# Reading a nanobody interface with U2 small nuclear RNA auxiliary factor 1

Target sequence: ISETISSCFLTSTVNCSFYFKIGACRHGDRCSRLHNRPTFSQTIALLNIYRNPQNSAQSADGINAVSDVEMQEHYDEFFEEVFTEMEEKYGEVEEMNVCDNLGDHLVGNVYVKFRREEDAEKAVLNLNNRWFNGQPIHAELSPVTDFREACCRQYEMGECTRGGFCNFMHLKPISRELRRELYGRRRKRHRSRSRSRERRSRSRDRNRGGGGGRDRERRRSRDRERSGRF

Starting nanobody sequence: QVQLVESGGGLVQPGGSLRLSCAASGFTFSDRVMSWVRQAPGEGFEWVSSISPRGIASDGDSAKGRFTTSRDDAKNTLYLQMSNLQPEDTGVYYCATAEGGFDLFTIASWGQGTQVTVSS

Structure prediction before any mutation:
């Protein structure tokens, strides 16, 4: 977990490298180094807004009644709801990540990187007057610029021995289908090379599955779906 | 034309139990986040719990460990099973719904409420 910190000197106040890179520090307010909150950033943090249902299963009957598939679907719905709200109200979202850490510094945090800094600033001001699931939203600007530097690589491989109290972000993945839906549409661009292919895409957009048609209740076939079956 | 009708409230002794119901109509119940909100006499509204379309509940601090929220999509009905009730749980309990979890207190549709009184 240790970082190489060249600014660790006794005679002056220095920036905390974890806060600078990750936007959070496990020492919190007790940290002896500076946690300078940014004046400008593309990234906001929604503090402790994600409530992982598995974290509160301790007092239940002791058996997790929710399967891994149901948990993934629940998480995907949360992610999509927040992502879509951010884009509809504040501006284009470049990247969004949800922390699955248990430590107070990262637990339940959602990080939203907007394409434009002014959108992030407006989002913080507005979101702090809003609620999610009956609880006030706590939003702030985050210094995080590159989530690959902020995330725990060992967690991505399922091998982090620090568990939920790791200093680095444990980023909870969404399904591949949702990732393609949220990021694929937004990343499409008109380019001269792709004009003819774009026309074929438009003819398929008139398919019955357009806009909001994620719930295909008409599936009578098994577990896989291929278009063209009716 | 959202209609939400709560029932099941009443007078109960401390430590007792009640099961509240909310009959819903006028919208596609199975697609909505459903919530319980309460108001004690002379107080503001307090979020009790929400339950997603997939049946996964998020509980407020007052509900943890004592209340269980569930839904029956076939009957368009939301439930709140309350146990170990205490006098501070006294209040009017409302059923509420919105298209998602954002801004529940300002954009949700609400029922008329059902009174729960916990007193010896």
């Amino acid at each position: 977990i240790s970082e190489t910190i060249s600014s660790c000197f006794l005679t002056s106040t220095v920036n905390c490298s974890f806060y600078f890179k990750i936007g959070a520090c496990r020492h919190g307010d007790r940290c002896s180094r500076l946690h300078n909150r940014p004046t400008f950033s593309q990234t906001i943090a929604l503090l402790n807004i994600y409530r992982n249902p598995q974290n509160s299963a301790q007092s239940a009957d002791g058996i997790n009644a929710v399967s891994d598939v149901e948990m993934q679907e629940h998480y995907d719905e949360f992610f999509e709801e927040v992502f879509t709200e951010m884009e509809e109200k504040y501006g284009e979202v470049e990247e969004m990540n949800v922390c699955d850490n248990l430590g107070d510094h990262l637990v339940g945090n959602v990080y939203v990187k907007f394409r434009r800094e002014e959108d992030a600033e407006k989002a913080v001001l507005n979101l702090n007057n809003r609620w999610f699931n009956g609880q006030p939203i706590h939003a702030e600007l985050s210094p995080v610029t590159d989530f690959r530097e902020a995330c725990c690589r060992q967690y991505e491989m399922g091998e982090c021995t620090r568990g939920g109290f790791c200093n680095f972000m444990h980023l909870k993945p969404i399904s591949r289908e949702l990732r393609r839906e949220l990021y694929g549409r937004r990343r499409k661009r008109h380019r001269s090379r792709s004009r003819s292919r774009e026309r074929r895409s438009r003819s398929r957009d008139r398919n019955r599955g357009g806009g909001g048609g994620r719930d295909r209740e008409r599936r009578r076939s098994r577990d896989r779906e291929r278009s063209g079956r009716f | 034309q959202v209609q939400l009708v709560e029932s099941g409230g009443g007078l109960v002794q401390p430590g007792g139990s009640l099961r509240l119901s909310c009959a819903a109509s006028g919208f596609t119940f199975s697609d909505r986040v459903m919530s319980w909100v309460r108001q004690a006499p002379g107080e503001g509204f307090e979020w009790v719990s929400s339950i997603s379309p997939r049946g996964i509940a998020s509980d407020g601090d007052s509900a943890k460990g004592r209340f269980t929220t569930s839904r029956d999509d076939a009957k368009n009905t939301l439930y709140l099973q309350m146990s170990n009730l205490q006098p501070e749980d006294t209040g009017v309990y409302y059923c509420a719904t919105a298209e998602g979890g954002f801004d529940l207190f300002t954009i949700a549709s609400w029922g008329q409420g059902t009174q729960v009184t916990v007193s010896s």

The target is U2 small nuclear RNA auxiliary factor 1, a eukaryotic splicing factor. The site combines a largely acidic helical surface, including His74, Glu77, Phe78, Glu81, Val82, Glu85 and Met86, with a loop running from Arg130 to Ile137.

At the start, the binder's CDR3 loop reaches both the helix and the loop. Its CDR2 lies near target His74 and Glu77, and its framework Trp47 rests against target Asn133, Gly134 and Gln135. Numbering is sequential along each chain and follows no antibody scheme.

Nothing here has been assayed: all structures and effects on binding are a model's predictions. Each variant makes replacements in the template, the best binder so far, and is compared with it.

## CDR3 and its surroundings

Variant 1. What follows from changing phenylalanine 102 to methionine?

Prediction: The modelled interaction gets much weaker. Binder Phe102 nestles among target Glu81, Val82, Glu85, Met86, Phe132 and Ile137, where helix meets loop. Methionine is also hydrophobic, but its flexible chain may fill this pocket less well than a flat ring. The variant has no reliable bound model, so this is an inference from the template.

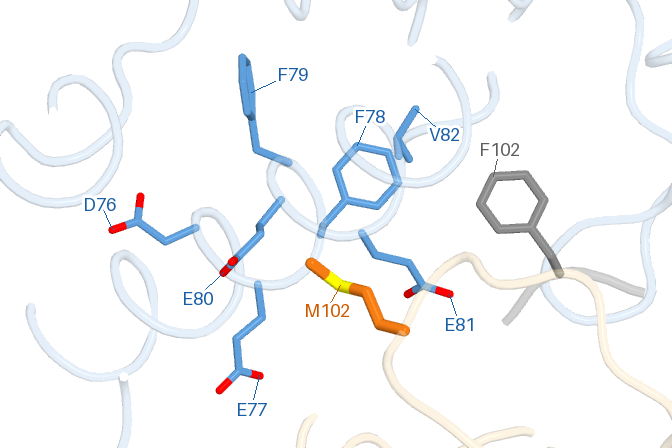
Phenylalanine 102 to methionine, overlaid on the template pose near target Glu81 and Val82, with the old side chain gray, the new one orange and target residues blue. Throughout, dashed lines are the polar contacts of just the one model drawn; some don't hold up in repeat predictions, and the text doesn't count them.

Variant 2. How does the binder fare with glycine 101 to serine and aspartate 103 to arginine?

Prediction: It is predicted to bind more weakly. In the template, the Gly101 backbone hydrogen-bonds to target Glu81 and Asn133, while Asp103 forms a salt bridge with target Arg130. Arginine would turn that attraction into repulsion, a plausible cause, although the new contacts are uncertain and the replacements are not separated.

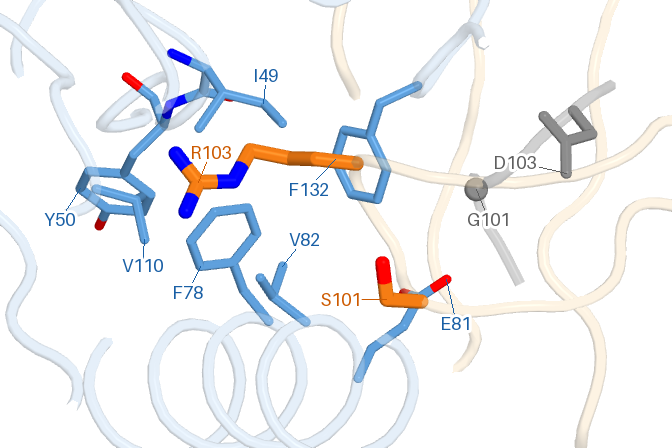
Aspartate 103 to arginine and glycine 101 to serine on the template pose, with target Glu81, Val82 and Phe132.

Variant 3. What about serine 58 to glycine, glycine 101 to asparagine, aspartate 103 to tyrosine and leucine 104 to isoleucine?

Prediction: The set is expected to hurt. Binder Ser58 and Leu104 only graze target Asn133 and Gly134, respectively. Tyrosine removes the charge facing target Arg130, and asparagine adds bulk where the binder's backbone approaches the target. Without a dependable structure, no single replacement can be blamed.

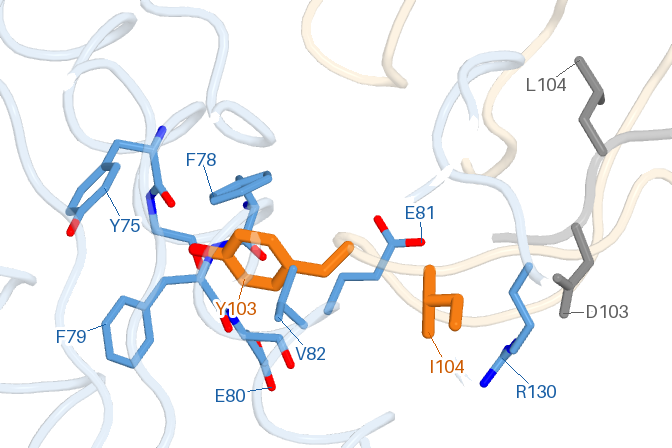
Aspartate 103 to tyrosine and leucine 104 to isoleucine on the template pose, with target Glu81 and Arg130.

Variant 4. What comes of combining glycine 100 to isoleucine, glycine 101 to glutamate, phenylalanine 102 to isoleucine and aspartate 103 to tryptophan?

Prediction: The predicted effect is negative. The binder gives up both its pocket-filling ring and its partner for target Arg130, and it gains an acid where Gly101 meets target Glu81. Any of these could matter, since the variant's placement is unresolved.

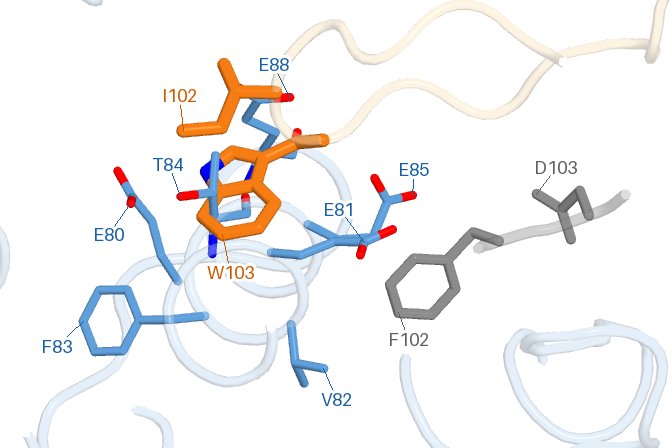
Aspartate 103 to tryptophan and phenylalanine 102 to isoleucine on the template pose, with target Glu81, Val82 and Glu85.

Variant 5. How do proline 53 to phenylalanine, glycine 100 to arginine, phenylalanine 102 to glutamine and phenylalanine 105 to tyrosine act together?

Prediction: They are predicted to weaken binding greatly. Binder Pro53 and Gly100 make only glancing contact with the helix, and Phe105 leans on target Gly134. Polar glutamine in the largely hydrophobic pocket is a likely liability, but no trustworthy complex emerges to confirm it.

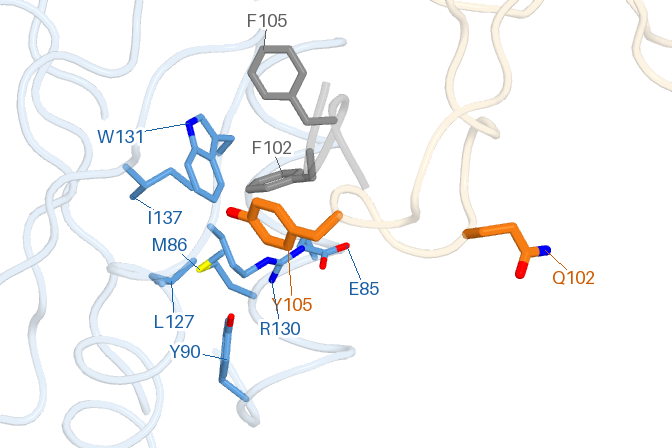
Phenylalanine 102 to glutamine and phenylalanine 105 to tyrosine on the template pose, with target Met86, Trp131 and Ile137.

Variant 6. What does aspartate 103 to asparagine do alone?

Prediction: This replacement is expected to hurt badly. Binder Asp103 pairs with target Arg130 and shares a backbone hydrogen bond with Trp131, but also sits near the like charge of Glu85. Asparagine keeps roughly the same shape without the charge. Its contacts cannot be assigned, but the result suggests that the salt bridge outweighs the nearby repulsion.

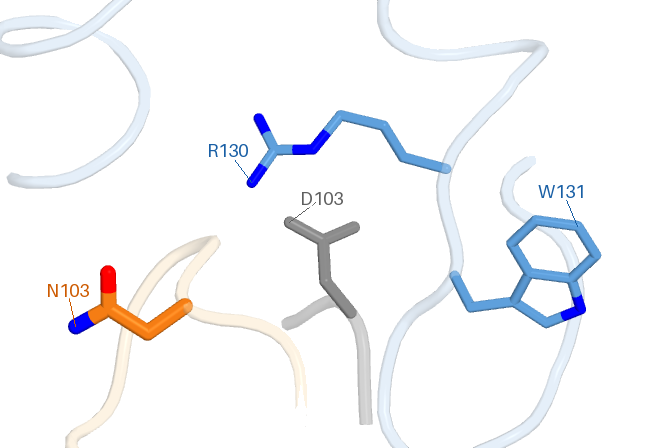
Aspartate 103 to asparagine on the template pose, with target Arg130 and Trp131.

## CDR2 and the adjoining CDR3 contacts

Variant 7. What is the effect of proline 53 to arginine?

Prediction: The variant is predicted to bind more tightly. Where binder Pro53 merely brushes target Glu77, the long, positive Arg53 forms a salt bridge, which probably explains the gain. The binder also shifts, and its Asp103 is no longer close to target Glu85. This variant becomes the template.

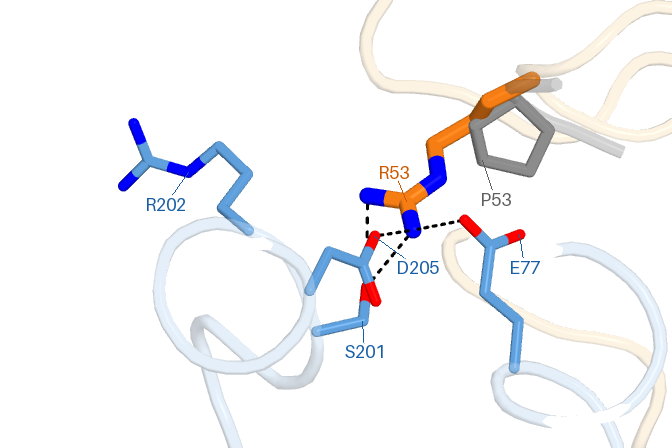
Proline 53 to arginine, with target Glu77, Arg202 and Asp205.

Variant 8. How does this template respond to serine 50 to leucine with glycine 101 to aspartate?

Prediction: The modelled interaction gets far weaker. Binder Leu50 turns a light touch on target Asn133 into packing. Asp101 keeps the backbone hydrogen bonds and presses against target Glu81 and Phe132, but places its negative charge beside that of Glu81. The binder moves, and its Phe105 loses contact with target Gly134. Repulsion may therefore cancel any benefit from the added packing, though leucine could share the blame.

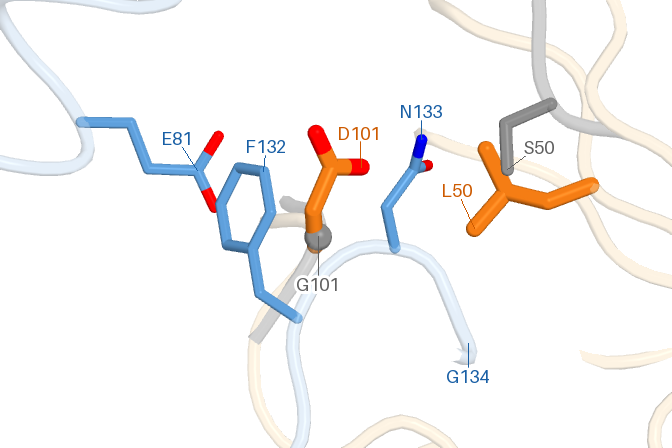
Glycine 101 to aspartate and serine 50 to leucine, with target Glu81, Phe132, Asn133 and Gly134.

Variant 9. What happens with phenylalanine 105 to tyrosine by itself?

Prediction: The predicted effect is strongly negative. In this template, Phe105 lies against target Trp131 and Gly134. Tyrosine adds only a hydroxyl, yet the variant cannot be placed with confidence. The template's contacts do not explain so large a loss.

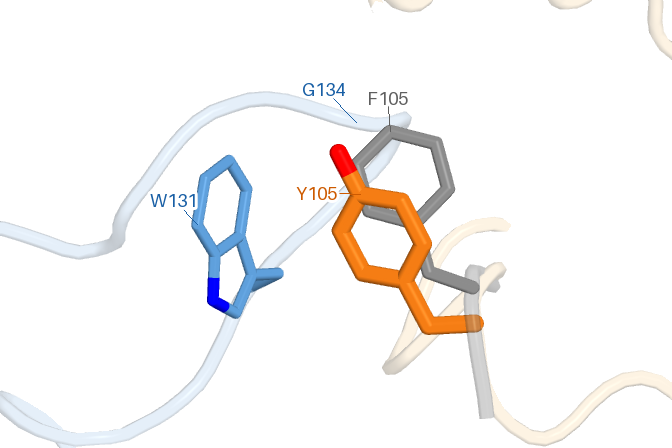
Phenylalanine 105 to tyrosine on the template pose, with target Trp131 and Gly134.

Variant 10. With binder Arg53 present, what do glycine 101 to serine and aspartate 103 to arginine do?

Prediction: The pair is predicted to weaken binding sharply. Binder Asp103 here lies against target Arg130, pairs with its charge and hydrogen-bonds to the Trp131 backbone. The new geometry is uncertain, but setting one arginine opposite another again seems the likeliest problem.

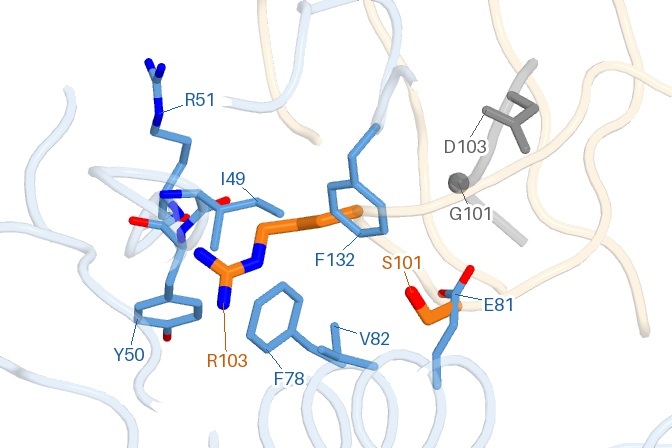
Aspartate 103 to arginine and glycine 101 to serine on the template pose, with target Phe78, Glu81 and Phe132.

Variant 11. What results from arginine 53 to aspartate, glycine 100 to histidine, phenylalanine 102 to leucine and aspartate 103 to threonine?

Prediction: This design is predicted to bind much more weakly. It removes the binder's salt-bridge partners for target Glu77 and Arg130 and offers the pocket a smaller, nonaromatic side chain. No credible bound structure is available to distinguish these possible costs.

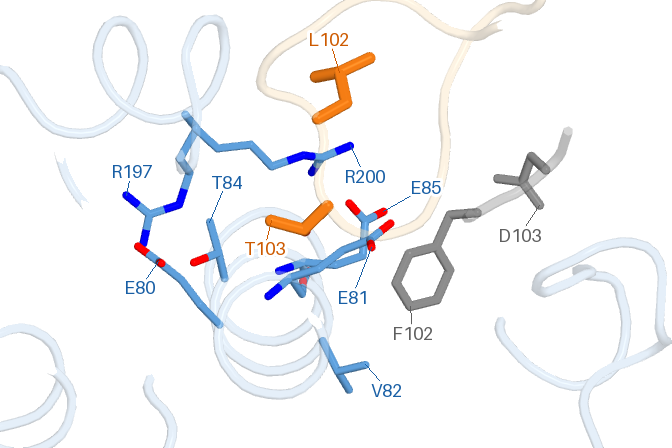
Phenylalanine 102 to leucine and aspartate 103 to threonine on the template pose, with target Glu81, Val82 and Glu85.

Variant 12. How does serine 50 to glutamate affect the interface?

Prediction: It is expected to hurt considerably. Binder Ser50 scarcely meets target Asn133, so lost contact alone is a poor explanation. A longer, charged side chain may be hard to accommodate there, although its position is unresolved. Variant 8 also enlarges this residue, which is consistent with limited room.

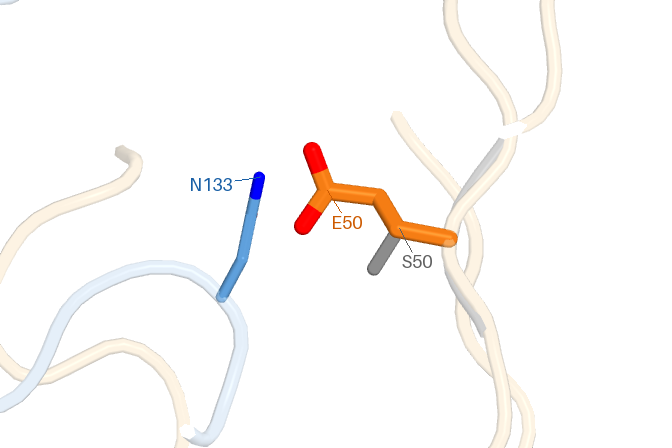
Serine 50 to glutamate on the template pose, with target Asn133.

Variant 13. What about arginine 53 to proline, glutamate 99 to aspartate, glycine 101 to serine and phenylalanine 102 to asparagine?

Prediction: The modelled interaction gets substantially weaker. Binder Glu99 has no persistent target contact to lose. However, proline undoes the salt bridge to target Glu77, and asparagine is small and polar for the pocket. Both are plausible causes, judged from the template because the variant has no convincing placement.

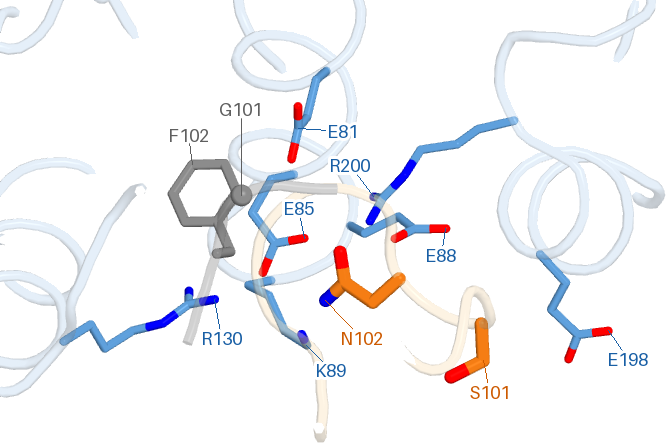
Phenylalanine 102 to asparagine and glycine 101 to serine on the template pose, with target Glu81, Glu85 and Arg130.

## The center of CDR3

Variant 14. What does phenylalanine 102 to arginine do?

Prediction: It is predicted to weaken binding markedly. Target Glu81 and Glu85 might seem to invite a positive charge, but the ring also contacts nonpolar Val82, Met86, Phe132 and Ile137. Arginine's contacts remain unknown. Together with the methionine result, this suggests that the pocket prefers a side chain that is both hydrophobic and aromatic.

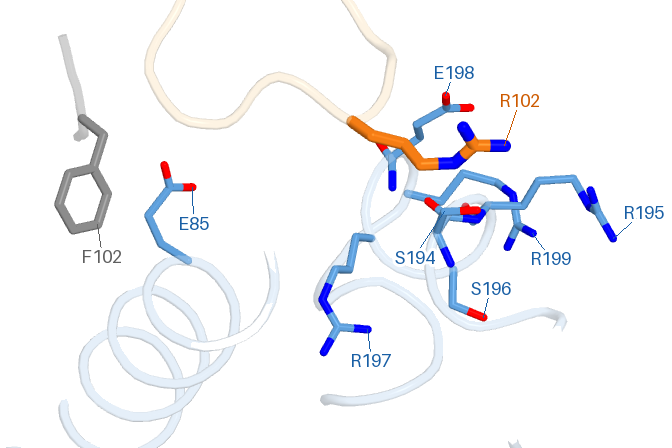
Phenylalanine 102 to arginine on the template pose, with target Glu85, Arg197 and Glu198.

Variant 15. What follows from aspartate 103 to serine?

Prediction: The predicted effect is large and negative. Serine can form hydrogen bonds but cannot replace the salt bridge to target Arg130. Although its bound geometry is uncertain, the result echoes asparagine and suggests that polarity without negative charge is insufficient.

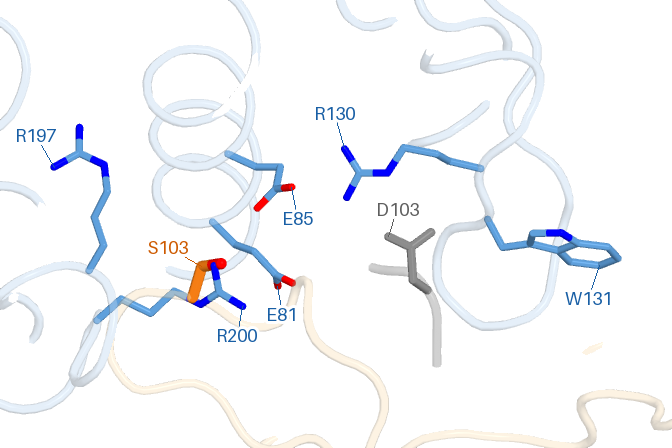
Aspartate 103 to serine on the template pose, with target Glu85, Arg130 and Trp131.

## CDR2 and the flanks of CDR3

Variant 16. How does the binder fare with arginine 54 to histidine and glycine 101 to serine?

Prediction: It is predicted to bind much more tightly. Binder Arg54 forms salt bridges with target Glu73 and Glu77, whereas His54 rests against Glu73 and His74 and hydrogen-bonds to Glu77. Binder Ser101 preserves glycine's backbone bonds, adds a hydrogen bond to target Glu81 and contacts Phe132. As the complex adjusts, binder Phe102 also reaches target Arg130.

A small hydroxyl group plausibly suits target Glu81 better than the acid in variant 8, and the earlier Ser101 variants all changed binder position 102 or 103 too. Still, neither replacement is isolated. Both pass into the template.

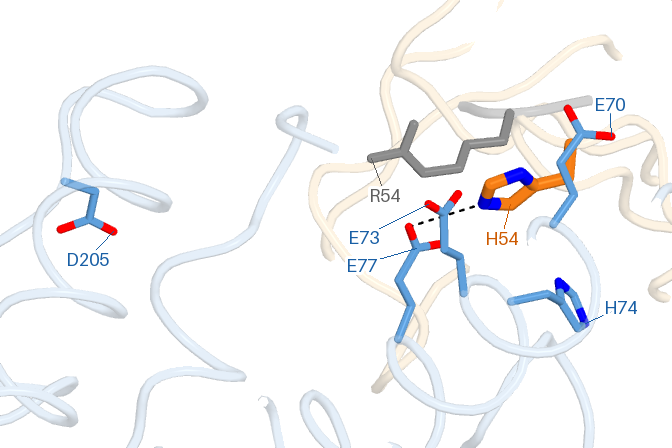
Arginine 54 to histidine, with target Glu73, His74 and Glu77.

Variant 17. What comes of isoleucine 56 to arginine, glycine 100 to threonine, phenylalanine 105 to tyrosine and isoleucine 107 to glutamine?

Prediction: The combination is expected to help. Binder Ile56 contacts target Pro53, Val66, Met71 and His74, while Arg56 lies against His74 and Phe78. Binder Tyr105 keeps the contact with target Gly134, hydrogen-bonds to its backbone and also meets Trp131. Binder position 100 still only skims target Glu81, and position 107 still has no stable contact.

The binder shifts again. Its Ser52 switches hydrogen-bond partners from target His74 to Glu77, its His54 leaves Glu73 and engages Glu77 more closely, and its Arg53 loses the salt bridge. Tyr105, unfavorable alone in variant 9, may suit this altered setting or be offset by the other replacements. All four are carried forward.

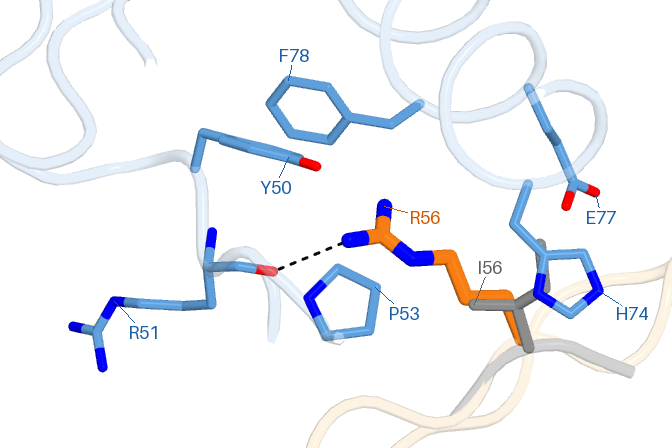
Isoleucine 56 to arginine, with the earlier binder overlaid on the new pose beside target Pro53, His74 and Phe78.

## The whole interface

Variant 17 is the best design overall. Its interface is modelled with confidence, and it is predicted to bind much more tightly than the starting nanobody. It differs from the start by Arg53, His54, Arg56, Thr100, Ser101, Tyr105 and Gln107.

Final sequence: QVQLVESGGGLVQPGGSLRLSCAASGFTFSDRVMSWVRQAPGEGFEWVSSISRHGRASDGDSAKGRFTTSRDDAKNTLYLQMSNLQPEDTGVYYCATAETSFDLYTQASWGQGTQVTVSS

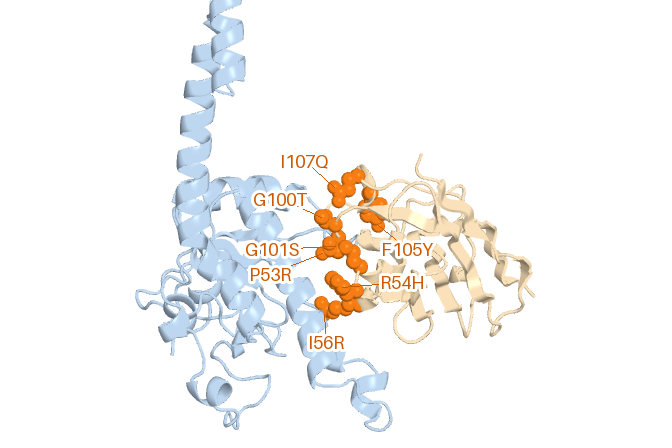
The final complex, with the target pale blue, the binder pale orange and side chains that differ from the start as orange spheres.

The predictions favor a binder anchored by Phe102 in the hydrophobic pocket and by negatively charged Asp103 opposite target Arg130, with backbone hydrogen bonds to target Trp131 and Asn133. Every variant altering either anchor is predicted to bind more weakly. Beside them, the preferred design has a small, neutral serine at 101 that bonds to target Glu81, while aromatic Trp47 and Tyr105 cover the target loop.

Along the helix, the predictions favor polar CDR2 partners for target Glu77: Arg53 in one arrangement, Ser52 and His54 in the final one, where Arg56 also lies against target His74 and Phe78. They argue against nonaromatic side chains at binder position 102, losing the charge at 103 and glutamate at 50, and less certainly against an acid at 101. The choice between phenylalanine and tyrosine at 105 appears to depend on the rest of the interface.